Biochemist: Which surface of the peroxiredoxin OsmC does this antibody Fv cover?

Structural biologist: A glutamate-rich patch of strands, with an adjoining helix and loop. Every structure and outcome here comes from computation, not from experiment.

Biochemist: The target is: MAADKRASVHWEGAGKTGKGQISTETGALKDHPYGFKSRFEDDRTGTNPEEILGAAHAGCLTMALAFALEGAGFTATRIDTTAAVRLAKDGPGFKIDRIQLQLEAVVPGIDEAKFQELAAGAKAGCPLSKALASVPEITLEATLKT

The starting heavy chain (HC) and light chain (LC), each numbered sequentially, are: VH: DVQLQESGPSLVKPSQTLSLTCSVTGDSITDERWSWIRKFPGNRLEYMGYVNNKGKTRYNPSLKSRISITRDTSKNQYYLDLNSVTTEDTATYYCANSLQKYWGQGTLVTVSA VL: DIVLTQSPATLSVTPGNSVSLSCRASQSIARELHWYQQKSHESPRLLIKYASRLESGIPSRFSGSGSGTDFTLSINSVETEDFGMYFCQQVYLPISTFGGGTKLEIK

What comes of glutamine in place of HC Glu32, methionine in place of HC Asn53 and arginine in place of LC Lys49?

Structural biologist: That variant scores above the start and becomes the running best. Glutamine removes a negative charge near target Glu137, probably easing repulsion. Methionine packs against target Gln102, where asparagine hydrogen-bonded, and the framework arginine hydrogen-bonds to the backbone of target Pro136, which lysine only grazed. None can be credited individually.

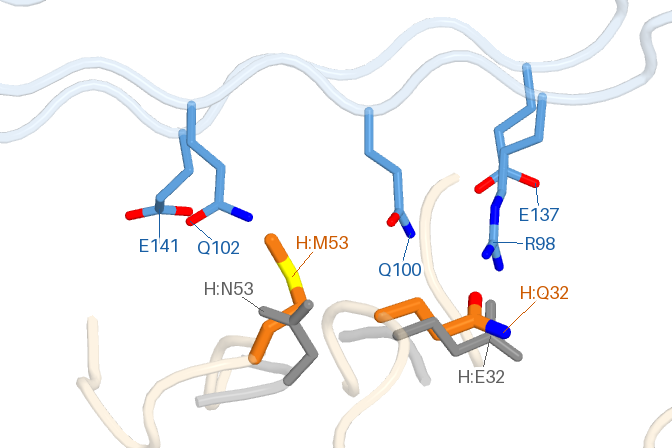
HC Met53 and Gln32 with target Arg98, Gln100, Gln102, Glu137 and Glu141; old side chains are gray, new ones orange and target residues blue. In every panel, a dashed line is a polar contact in that particular model; the description keeps to bonds found in a majority of the models.

Biochemist: And adding glycine in place of HC Asp31, aspartate in place of HC Ser98 and methionine in place of LC Arg53?

Structural biologist: Together they are predicted to be beneficial, and all carry forward. Methionine trades hydrogen bonds to the target loop's backbone for packing against Pro136 as well as Ser134. Glycine keeps the backbone hydrogen bond to target Gln100, which needs no side chain, while aspartate just brushes target Thr139.

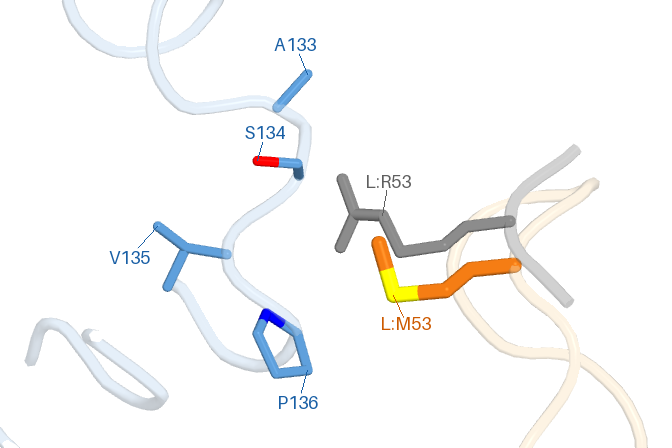
Methionine in place of LC Arg53, with target Ala133 through Pro136.

Biochemist: What about phenylalanine in place of both HC Tyr50 and LC Tyr92, with serine in place of LC Leu93?

Structural biologist: It scores far below the running best. No reliable pose emerges, so I can only infer the cause. The tyrosines hydrogen-bonded to target Glu141 and the Gly121 backbone, and phenylalanine lacks their hydroxyl. Serine also offers target Glu117 less packing surface.

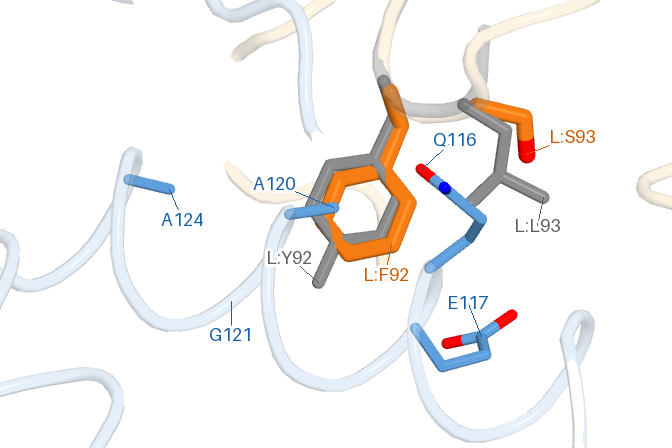
LC Phe92 and Ser93 laid onto the earlier pose, with target Glu117, Ala120 and Gly121.

Biochemist: Tryptophan in place of LC Arg31, and tyrosine in place of LC Met53?

Structural biologist: The pair is predicted to be strongly deleterious. Arginine rested against target Ala133, and methionine against Ser134 and Pro136. Rigid rings may fit that loop poorly, though this variant's placement is uncertain.

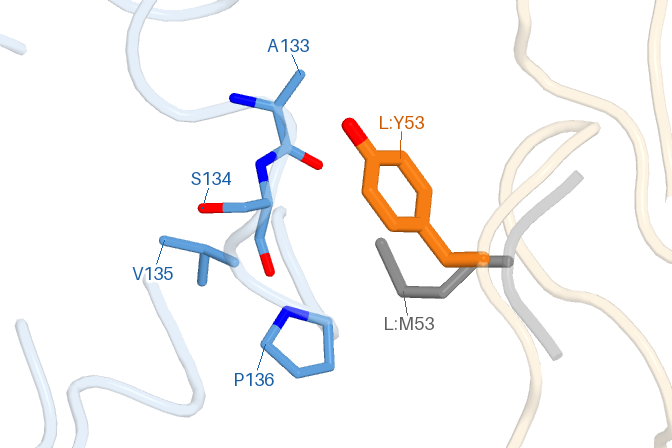
Tyrosine in place of LC Met53, with target Ala133 through Pro136.

Biochemist: How about leucine in place of LC Glu55 and threonine in place of LC Val91?

Structural biologist: This scores above the running best and replaces it. Neither position touches the target consistently, before or after, and LC Arg49 loses its packing against target Pro136. The contacts don't explain the gain.

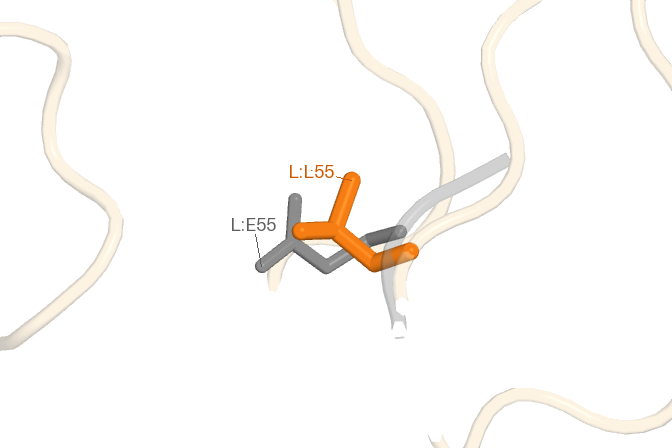
Leucine in place of LC Glu55, with no target residue near enough to draw.

Biochemist: Lysine in place of HC Tyr50, histidine in place of HC Arg58 and methionine in place of LC Leu93?

Structural biologist: That scores far below the running best. Arginine formed salt bridges with target Glu112 and Glu141 and bonded to the Ala142 backbone; the shorter, mostly neutral histidine only hydrogen-bonds to Glu141. Lysine loses tyrosine's hold on Glu141. Methionine's packing against target Gln116 and Glu117 apparently cannot compensate.

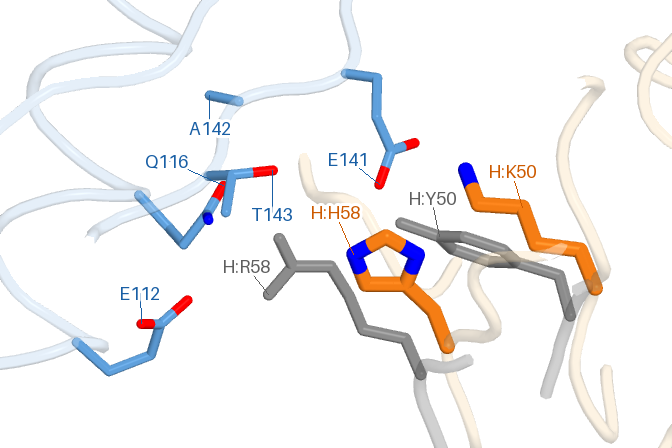
HC His58 and Lys50, with target Glu112, Glu141 and Ala142.

Biochemist: What happens with aspartate in place of HC Gly31 and glutamate in place of HC Gln32?

Structural biologist: Restoring these starting residues is predicted to be strongly deleterious. The backbone bond to target Gln100 survives, but glutamate again sits near target Glu137, which suggests repulsion.

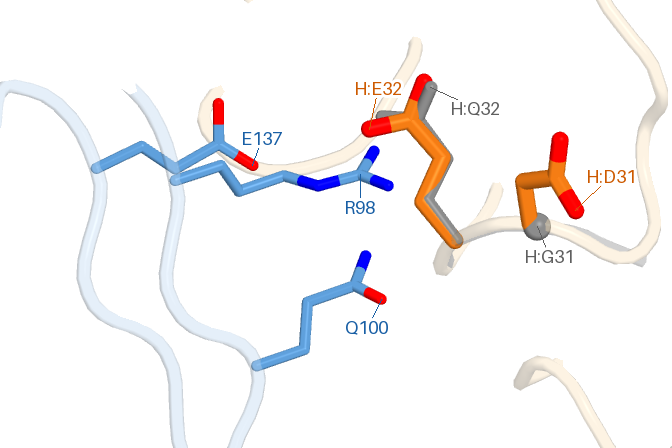
HC Asp31 and Glu32, with target Arg98, Gln100 and Glu137.

Biochemist: Isoleucine in place of LC Tyr50, plus tyrosine in place of LC Leu93?

Structural biologist: They score far below the running best, with no dependable pose. Isoleucine cannot reproduce tyrosine's hydrogen bond to the target Ile138 backbone, and a ring may crowd target Glu117 where leucine fitted.

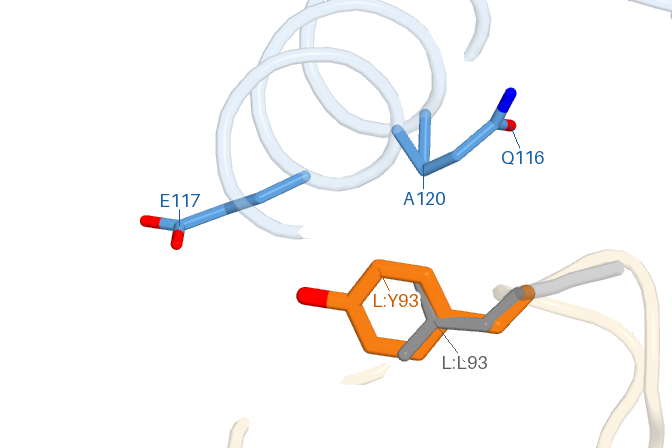
Tyrosine in place of LC Leu93, with target Gln116, Glu117 and Ala120.

Biochemist: And phenylalanine in place of LC Tyr92, with tyrosine in place of LC Pro94?

Structural biologist: The prediction is strongly deleterious. Both positions still lie against the target helix, but the hydrogen bond to its Gly121 backbone disappears. Losing proline's rigidity might also unsettle CDR-L3.

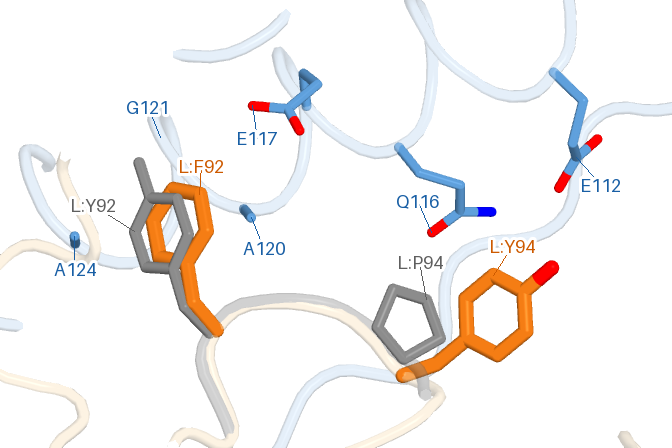
LC Phe92 and Tyr94, with target Gln116, Ala120 and Gly121.

Biochemist: Phenylalanine in place of HC Gly31, threonine in place of HC Leu99 and tyrosine in place of LC Glu32?

Structural biologist: This variant scores far below the running best. Tyrosine contacts target Lys123 and Ala124 but forfeits the salt bridge to Lys123. Threonine keeps leucine's contact with target Glu137 but not Thr139, while phenylalanine preserves the backbone bond to Gln100.

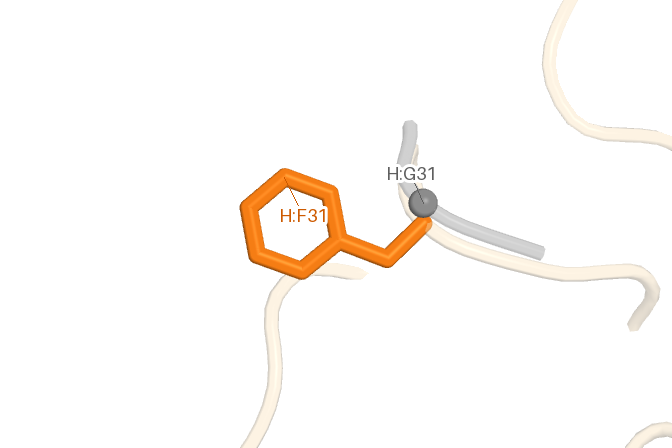
Phenylalanine in place of HC Gly31, with no target residue near enough to draw.

Biochemist: What of serine in place of HC Asp98, lysine in place of LC Arg49 and valine in place of LC Thr91?

Structural biologist: These reversions are predicted to be highly deleterious. In the running best, arginine forms a salt bridge with target Glu137. Lysine keeps the Pro136 backbone bond but misses that bridge, so reach may matter as well as charge. HC Arg33 also loses its bond to the target Leu140 backbone.

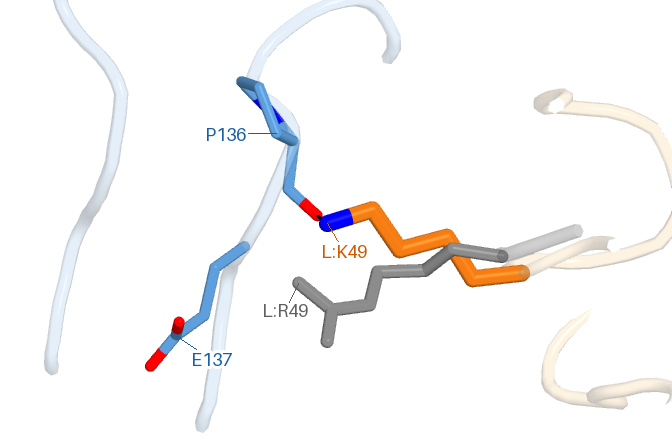
Lysine in place of LC Arg49, with target Pro136 and Glu137.

Biochemist: Proline in place of HC Arg33, threonine in place of HC Lys54 and lysine in place of HC Arg58?

Structural biologist: The set scores far below the running best. Both arginines' salt bridges to target Glu141 vanish, as does Lys54's to target Glu104, while the new lysine pairs only with Glu112. The acidic strands are probably left short of positive partners.

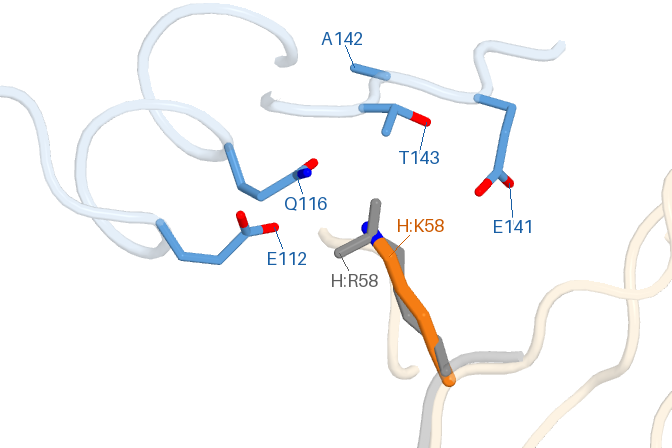
Lysine in place of HC Arg58, with target Glu112, Glu141 and Ala142.

Biochemist: Asparagine in place of both HC Tyr50 and LC Gln27, with serine in place of HC Met53?

Structural biologist: It scores below the running best. Serine swaps packing for a hydrogen bond to target Gln102. The asparagines seem too short to keep the hydrogen bonds to target Glu141 and Glu117.

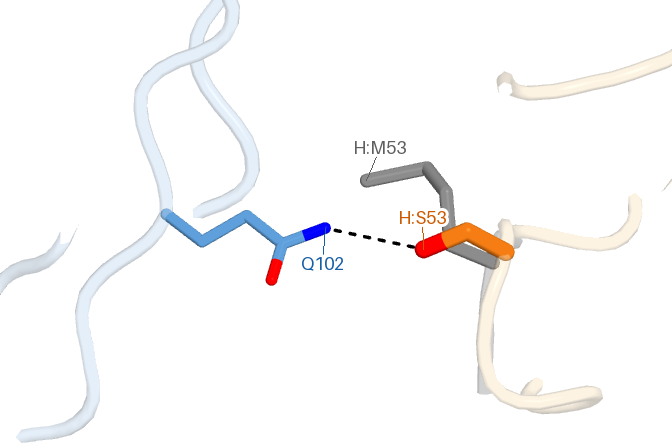
Serine in place of HC Met53, with target Gln102.

Biochemist: Histidine in place of HC Asn52, phenylalanine in place of LC Tyr50 and isoleucine in place of LC Tyr92?

Structural biologist: That is predicted to be strongly deleterious, and the pose is unresolved. The old residues hydrogen-bonded to target Glu141 and the Ile138 and Gly121 backbones, respectively. Neither new LC side chain can hydrogen-bond, which plausibly contributes.

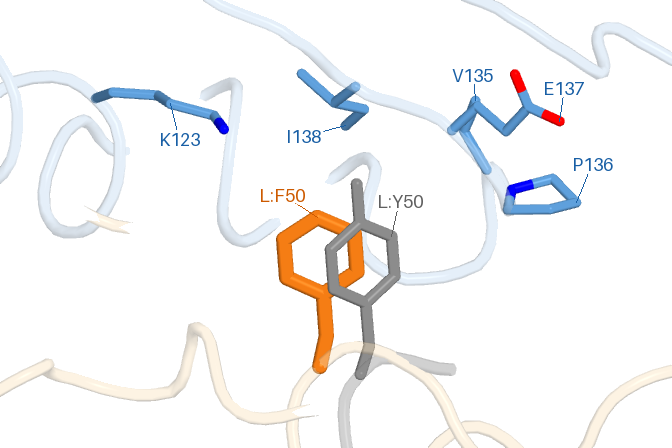
Phenylalanine in place of LC Tyr50, with target Pro136 and Ile138.

Biochemist: Alanine in place of HC Gly31, glycine in place of LC Arg49 and glutamate in place of LC Tyr92?

Structural biologist: It scores far below the running best and cannot be placed reliably. Glycine has no side chain to pair with target Glu137, and glutamate would put a charge where a ring covered target Ala120. Either could be costly.

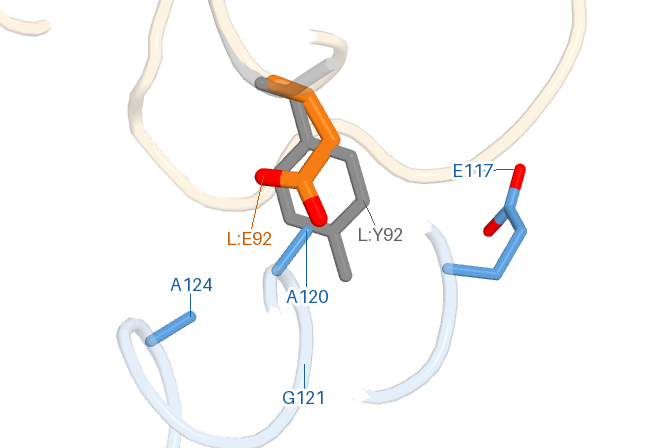
Glutamate in place of LC Tyr92, laid onto the earlier pose, with target Glu117, Ala120 and Gly121.

Biochemist: Which design is best overall?

Structural biologist: The one carrying HC Gly31, Gln32, Met53 and Asp98 with LC Arg49, Met53, Leu55 and Thr91. It scores far above the start, with a confidently predicted interface: VH: DVQLQESGPSLVKPSQTLSLTCSVTGDSITGQRWSWIRKFPGNRLEYMGYVNMKGKTRYNPSLKSRISITRDTSKNQYYLDLNSVTTEDTATYYCANDLQKYWGQGTLVTVSA VL: DIVLTQSPATLSVTPGNSVSLSCRASQSIARELHWYQQKSHESPRLLIRYASMLLSGIPSRFSGSGSGTDFTLSINSVETEDFGMYFCQQTYLPISTFGGGTKLEIK

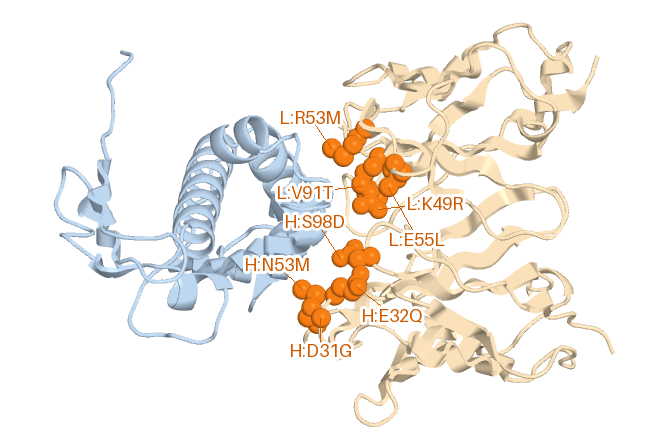
The final complex, with the target pale blue, the binder pale orange and side chains that differ from the start as orange spheres.

Biochemist: So what does this target want from a binder?

Structural biologist: The substitutions came in groups, so individual preferences are inferences. The predictions favor long, positive side chains facing the target's glutamates: HC Arg33 and Arg58 at Glu141, HC Arg58 also at Glu112, HC Lys54 at Glu104 and LC Arg49 at Glu137. Conversely, LC Glu32 suits target Lys123.

They also favor hydrogen-bond donors, with HC Tyr50 and Asn52 at target Glu141, and LC Tyr50 and Tyr92 at the target backbone. Nonpolar packing comes from Met53 of both chains, HC Leu99, and LC Leu93 and Pro94. They disfavor an acid at HC position 32, stripping those tyrosines of their hydroxyls, shortening the arginines, and bulky rings at LC positions 31 and 53 together.